The target was competence protein ComK from Staphylococcus, possibly a single domain of it.

Target sequence: MLKIVIYYLEQFNKSYTQQLKLAKRLLSINKLVPIYISKDIILFPIKHQRAPIQIYFNAQRIIGLTSSQNKTIIIFDNSVQCIVDEPYILVYKKWQESILLAYLINKTTSFH

Starting antibody Fv, numbered sequentially along each chain: VH: QVQLVQSGAEVKKPGSSVKVSCKASGYTFTSDSINWVRQAPGQGLEWMGRVIPKYGYTDYAEKFKKRVTITADKSTSTAYMELSSLRSEDTAVYYCARLNDETLGFDYWGQGTLVTVSS VL: EIVLTQSPDFQSVTPKEKVTITCSANSAVGNIYWYQQKPDQSPKLWVHGDNKLESGVPSRFSGSGSGTDFTLTINSLEAEDAATYYCHHNHPFPSTFGGGTKVEIK

Structure prediction before any mutation:
């Protein structure tokens, strides 16, 4: 999974290390850090760093989040749904941080 | 104790603007959004928009997007909602409310500010 | 935009009887929140996360439901419960409220 994220960043002439530092600074967070690739692609992780597999979601493709007991249903703009074994509040916060990251990056670049 | 205290009632003429303040105390006024909700006489609650004070990030309901400006002043822990081009149908009580970052509910509300728009 | 439809608009209920308020969304939402509002007062958060009572809310209140259909129940109505109740969601954007349900003592 991480190799695919690095590959996409390189296609946009960006480095993982630089995008990680940028997001940490702009959002003042240290864990589960979203990665800005482009205005249309902002990837956020939801699994704890010790999880055996990390999955990234593109925040720009999410149109709905629904709570289902202790799990979250993520609804994408193509009507595909993904069920994740993470609490709704956590998934919502990471999605919101991703949207804020795009806002903060576009705010600084819009002056140019 | 968390408290949101709003500015006093206002009487406005059509076409003018109103700016309502919401002073927060009893918590760290940075990451929890301040939301603005209005209620016309005898009517339900209508969400207008929000600000996240730490970032100055705003979202507006489409209905108000061209007429509302929501801001926050971190140095005074105060949020503001300005509504321009007032019409008689804008007569309402305007509330500020804090979104709790852990539950995502509006857990604390200001006392409300009556804005009356009349010719 | 999500439309939350509350039913009924109004209930007049004999004390000690059960009150049921429904909130239906036109498509799936995240969590539902319930607010109690008495005349000339600000709304108060009553239930969060669909079914979790706020501190100080009597145990005769309960919330239930998921997805598109949600219910607020008062098992045994007390005089102090006469109020208007609103359902609310924050996701998907924008945040919206139901039309409200006024509960009165018969």

All structures and binding changes described here were computational predictions, not experimental observations.

## Variant 1

Heavy Asp101Asn with light Gly30Glu gave a far worse predicted binder than the starting design. Heavy Asp101 (CDR-H3) had only grazed target Ile89 and Lys93, whereas light Gly30 (CDR-L1) had formed a backbone-to-backbone hydrogen bond with target Leu65. The variant could not be placed reliably. Glutamate may have crowded that close approach, although the mutations were not separated.

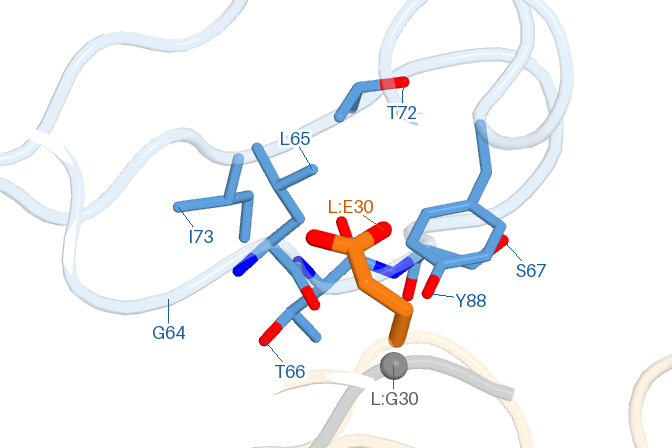
Light Gly30Glu, laid onto the earlier pose near target Leu65, Thr66 and Tyr88, with the old side chain gray, the new one orange and target residues blue. In every panel, a dashed line is a polar contact in that particular model; only those that persist from model to model count as bonds in the text.

## Variant 2

The binder bearing heavy Arg50Ser was predicted to underperform the current lead by a wide margin. Arg50 (CDR-H2) had hydrogen-bonded to target Gln96, and with serine no dependable pose emerged. Besides removing that bond, so short a side chain may have left the neighbouring loops unsupported.

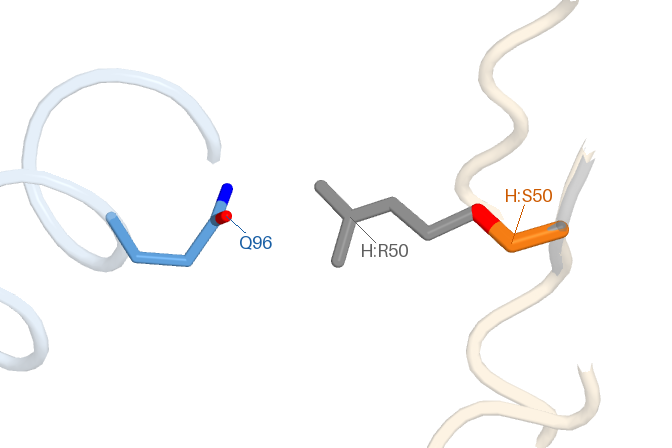
Heavy Arg50Ser, laid onto the earlier pose beside target Gln96.

## Variant 3

Given heavy Ile52Lys and Lys54Arg, the binder was expected to bind much less well. In CDR-H2, Ile52 had made no persistent contact, while Lys54 had hydrogen-bonded to target Ser28. The variant's position was uncertain. A new charge near the nonpolar target Leu100 was one possible cause, but the bulkier arginine could not be excluded.

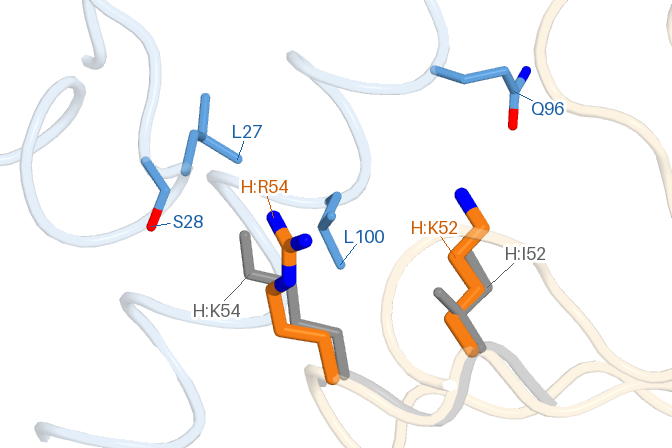
Heavy Ile52Lys and Lys54Arg with target Leu27, Ser28, Gln96 and Leu100.

## Variant 4

The heavy Tyr57Glu and light Gly30Ser mutations hurt predicted binding. Heavy Tyr57 (CDR-H2) had rested against target Leu100 and Tyr103, a surface poorly suited to a carboxylate, and serine added a side chain where light Gly30 met the target backbone. No reliable complex was obtained, and either mutation could have been responsible.

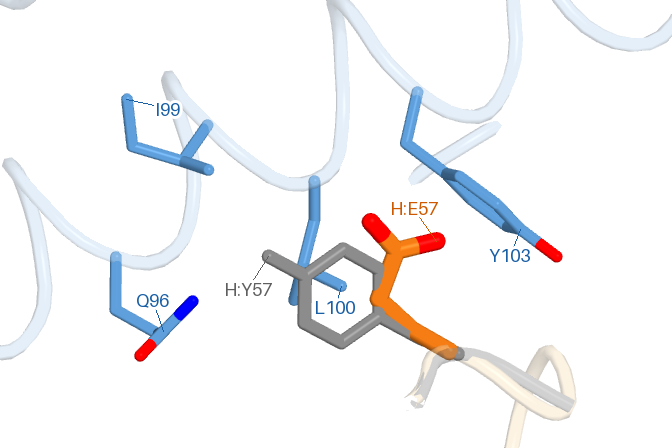
Heavy Tyr57Glu, laid onto the earlier pose near target Ile99, Leu100 and Tyr103.

## Variant 5

Heavy Tyr57Phe with Asp101Asn was a neutral change in the predictions. Phenylalanine preserved the packing on target Leu100 and Tyr103, and asparagine remained marginal to target Ile89 and Lys93. Heavy Glu102 gained a salt bridge with target Lys93, while heavy Arg50 lost its bond to target Gln96. Tolerance of Asp101Asn here pointed to light Gly30Glu as the likelier problem in variant 1.

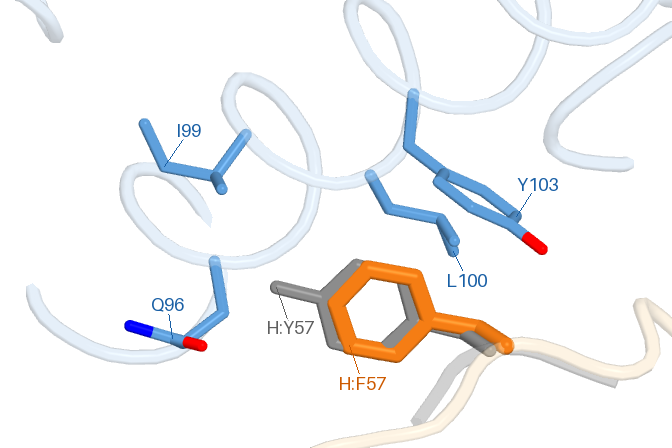
Heavy Tyr57Phe beside target Ile99, Leu100 and Tyr103.

## Variant 6

The binder bearing heavy Asp101Tyr and light Gly30Asp fell far below the current lead in predicted binding. Without a credible pose, neither new residue's contacts could be assigned. Every replacement of light Gly30 had now accompanied a loss, suggesting that its backbone bond to target Leu65 favored glycine, though each had come with a second mutation.

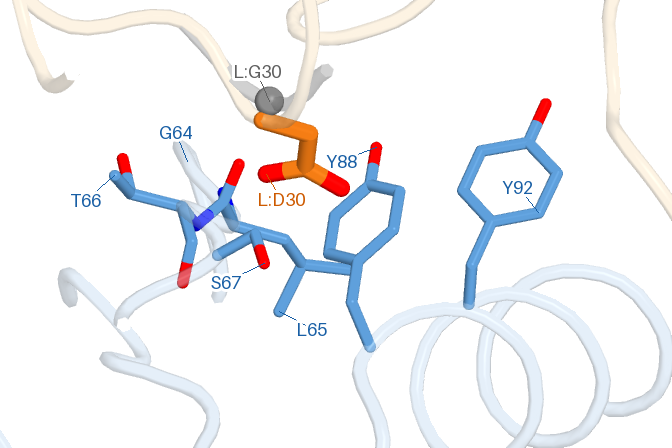
Light Gly30Asp, laid onto the earlier pose near target Leu65, Thr66 and Tyr88.

## Variant 7

With heavy Leu104Val and light Val29Leu, the binder was expected to bind less well. Heavy Leu104 (CDR-H3) had packed against target Ile89 and Tyr92, while light Val29 (CDR-L1) had brushed target Leu65 and Thr66. The variant found no settled placement. Valine may have been too short to reach its partners, or leucine may have disturbed CDR-L1.

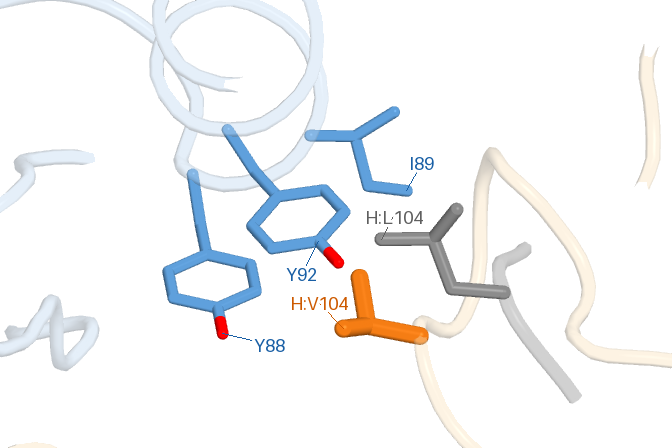
Heavy Leu104Val with target Tyr88, Ile89 and Tyr92.

## Variant 8

The heavy Tyr57Phe mutation alone was neutral for predicted binding. The ring still lay against target Leu100 and Tyr103, so the hydroxyl appeared dispensable. Heavy Arg50 again lost its bond to target Gln96 without a net penalty, which suggested that this bond did not explain variant 2. The starting design remained the current lead.

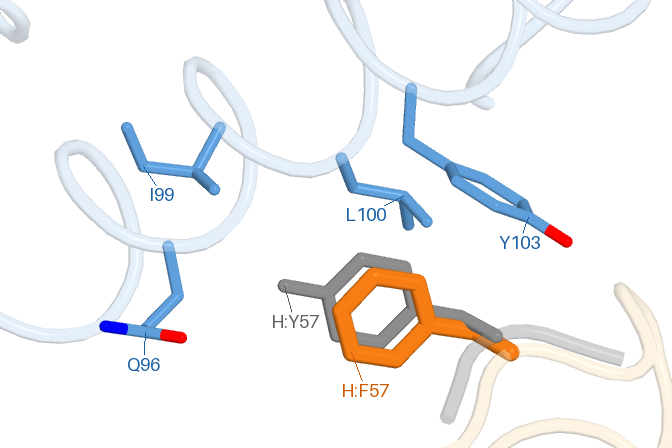
Heavy Tyr57Phe near target Ile99, Leu100 and Tyr103.

## Variant 9

Light Asn31Tyr with His91Thr gave a better predicted binder, which became the current lead. In CDR-L1, Asn31 had touched only target Tyr88, whereas tyrosine also reached Ser67 and Ile89. In CDR-L3, His91 had packed on target Gly64, Leu65, Tyr92 and Trp95 and bonded to the Leu65 backbone. Threonine kept the Gly64 and Leu65 packing and instead hydrogen-bonded to target Tyr88, perhaps fitting more easily among the aromatic rings. Light Ala28 gained contact with target Thr66, and heavy Lys54 lost its bond to target Ser28.

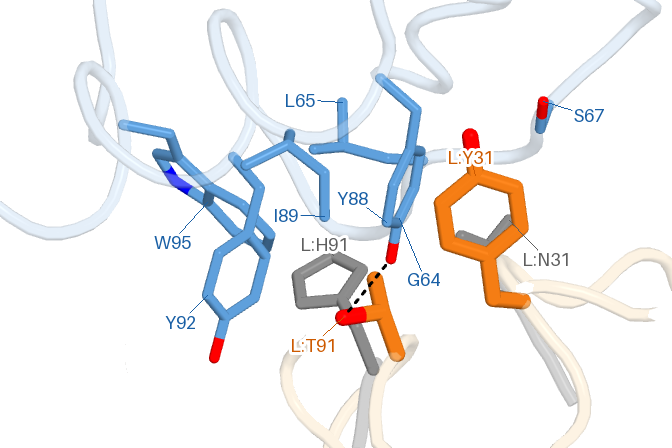
Light Asn31Tyr and His91Thr among target Leu65, Ser67, Tyr88, Ile89, Tyr92 and Trp95.

## Variant 10

The binder bearing the reversion light Tyr31Asn was predicted to perform like the current lead. Asparagine kept contact with target Tyr88, gave up Ile89, and hydrogen-bonded to Ser67 instead of packing on it. Light Thr91 also lost contact with target Leu65. Because the advantage survived, His91Thr probably accounted for most of the preceding gain. The current lead retained Tyr31.

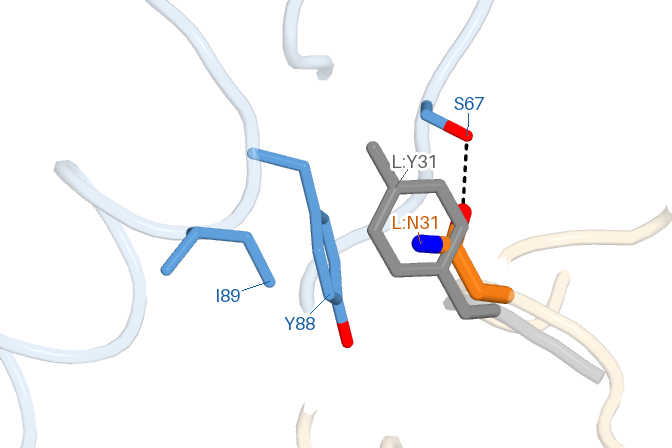
Light Tyr31Asn beside target Ser67, Tyr88 and Ile89.

## Variant 11

Given light Asn51Phe and Asn90Asp, the binder was expected to bind better, and both mutations were carried forward. Position 51 (CDR-L2) made no lasting contact before or after. Position 90 (CDR-L3), previously unengaged, now packed against and hydrogen-bonded to target Tyr88, whose hydroxyl is a natural donor for a carboxylate. Heavy Arg50 and Asp101 lost bonds to target Gln96 and Lys93, respectively, and light Ala28 left target Thr66. Aspartate offered the more visible explanation, but its effect was not isolated.

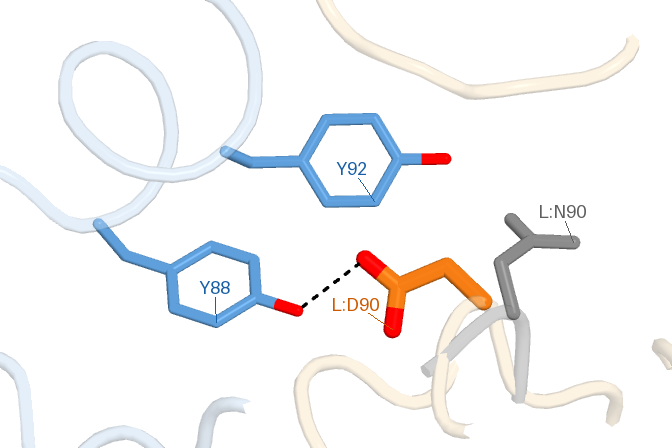
Light Asn90Asp with target Tyr88 and Tyr92.

## Variant 12

The heavy Arg50Tyr and Tyr55Phe mutations left predicted binding about the same. Arg50 by then only skimmed target Gln96, and tyrosine made no consistent contact. Its acceptance, unlike that of serine earlier, suggested that bulk mattered more than charge. In CDR-H2, Phe55 kept the packing of Tyr55 on target Leu100 and Leu104 and added Leu27, though a backbone hydrogen bond involving target Lys107 disappeared.

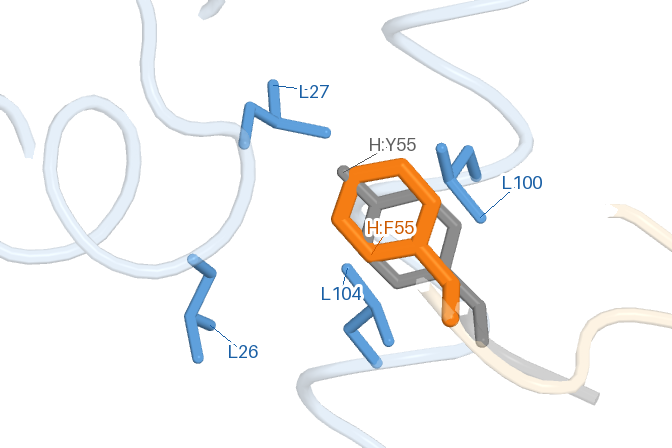
Heavy Tyr55Phe among target Leu26, Leu27, Leu100 and Leu104.

## Variant 13

Light Pro94Ser gave a better predicted binder and became the current lead. Neither residue at this CDR-L3 position held a contact, so the effect was presumably indirect, perhaps through a more flexible loop. Heavy Ile52 gained packing on target Leu100, heavy Tyr57 reached target Ile99, and heavy Gly56 formed a backbone hydrogen bond with target Tyr103. Meanwhile, light Tyr31 left target Ser67, and light Asp90 lost both interactions with target Tyr88.

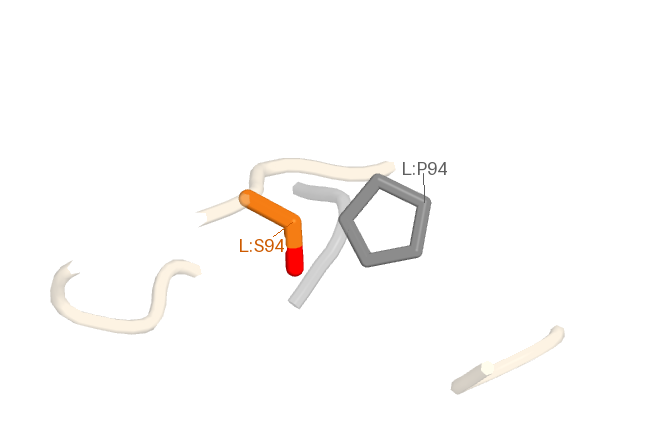
Light Pro94Ser, with no target residue close enough to be drawn.

## Variant 14

The binder bearing heavy Tyr55Asp and Thr103Asp was predicted to underperform the current lead severely. Tyr55 had bonded to the backbone of target Leu27 and packed on target Leu100 and Leu104, while Thr103 (CDR-H3) had only grazed target Ile89. No trustworthy pose remained. Exchanging a ring for a small charged group among leucines was the likelier cause, although both aspartates faced nonpolar residues.

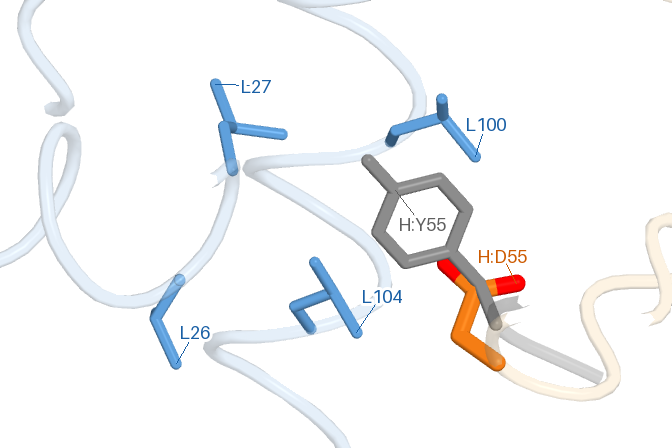
Heavy Tyr55Asp, laid onto the earlier pose among target Leu26, Leu27, Leu100 and Leu104.

## Variant 15

With heavy Tyr57Lys and Asp101Glu, the binder was expected to bind no differently. Lysine lost target Ile99 but still packed on Leu100 and Tyr103, probably through its aliphatic stem. Whereas Asp101 had lain loosely by target Lys93, the longer glutamate hydrogen-bonded to target Gln96. This may have offset the loss of contacts from heavy Ile52, Gly56 and Leu104 to target Leu100, Tyr103 and Ile89, respectively.

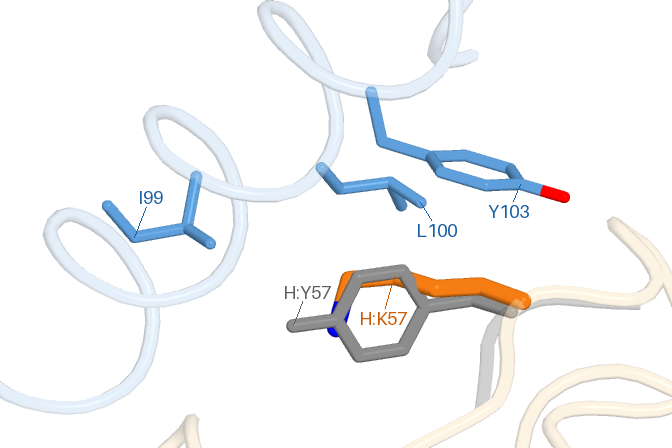
Heavy Tyr57Lys beside target Ile99, Leu100 and Tyr103.

## Variant 16

The heavy Glu102Phe and Leu104Thr mutations greatly hurt predicted binding. In CDR-H3, Glu102 had scarcely met target Ile89, whereas phenylalanine packed on Ile89, Tyr92 and Gln96. Threonine, however, lost the hold of Leu104 on target Ile89 and Tyr92. Heavy Ile52 also left target Leu100, and light Pro92 left target Ile99. As in variant 7, shortening heavy Leu104 accompanied a loss, though the new ring might also have displaced the binder.

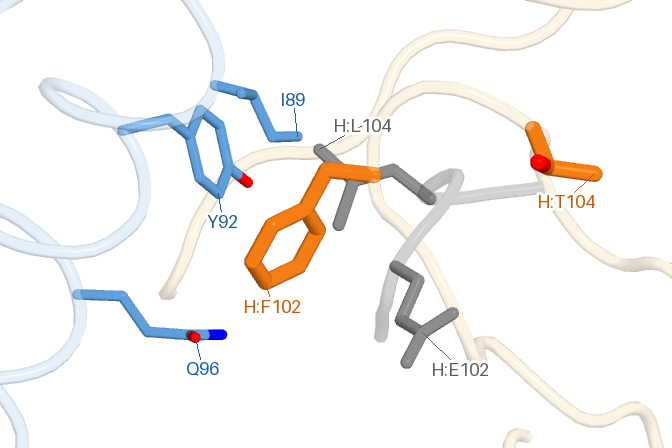
Heavy Glu102Phe and Leu104Thr near target Ile89, Tyr92 and Gln96, with the old binder laid onto the new pose.

## What the predictions favored

Variant 13 was the best design overall, with a confidently modelled interface and far better predicted binding than the start. It carried light Asn31Tyr, Asn51Phe, Asn90Asp, His91Thr and Pro94Ser.

Final sequence: VH: QVQLVQSGAEVKKPGSSVKVSCKASGYTFTSDSINWVRQAPGQGLEWMGRVIPKYGYTDYAEKFKKRVTITADKSTSTAYMELSSLRSEDTAVYYCARLNDETLGFDYWGQGTLVTVSS VL: EIVLTQSPDFQSVTPKEKVTITCSANSAVGYIYWYQQKPDQSPKLWVHGDFKLESGVPSRFSGSGSGTDFTLTINSLEAEDAATYYCHHDTPFSSTFGGGTKVEIK

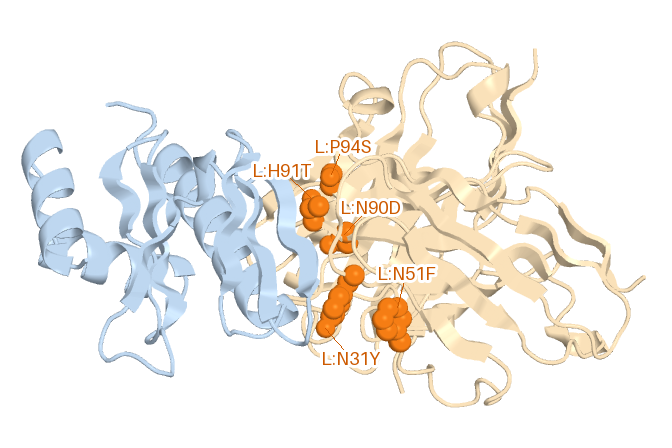
The final complex, with the target pale blue, the binder pale orange and side chains that differ from the start as orange spheres.

The predictions favored nonpolar packing along the target's helical face. Heavy position 55 suited an aromatic ring against target Leu100 and Leu104, and heavy position 104 suited leucine against target Ile89 and Tyr92. Heavy position 57 accepted tyrosine, phenylalanine or lysine over target Leu100 and Tyr103, with heavy Ile52 packing alongside. Light Pro92 and Phe93, never varied, covered target Trp95 and Ile99.

At the target's strand, the predictions favored light Gly30, bonded through its backbone to Leu65. In CDR-L3 they preferred threonine at 91 and serine at 94, and retained aspartate at 90, with Asp90 and Thr91 ultimately hydrogen-bonding to target Tyr92. Light position 31 accepted tyrosine or asparagine.

The changes to avoid, mostly inferred from paired mutations, were replacing light Gly30, shortening heavy Leu104, and placing acids at heavy 55 or 57 or lysine at heavy 52. Heavy position 50 was best kept large, even though it made no firm contact in the final complex.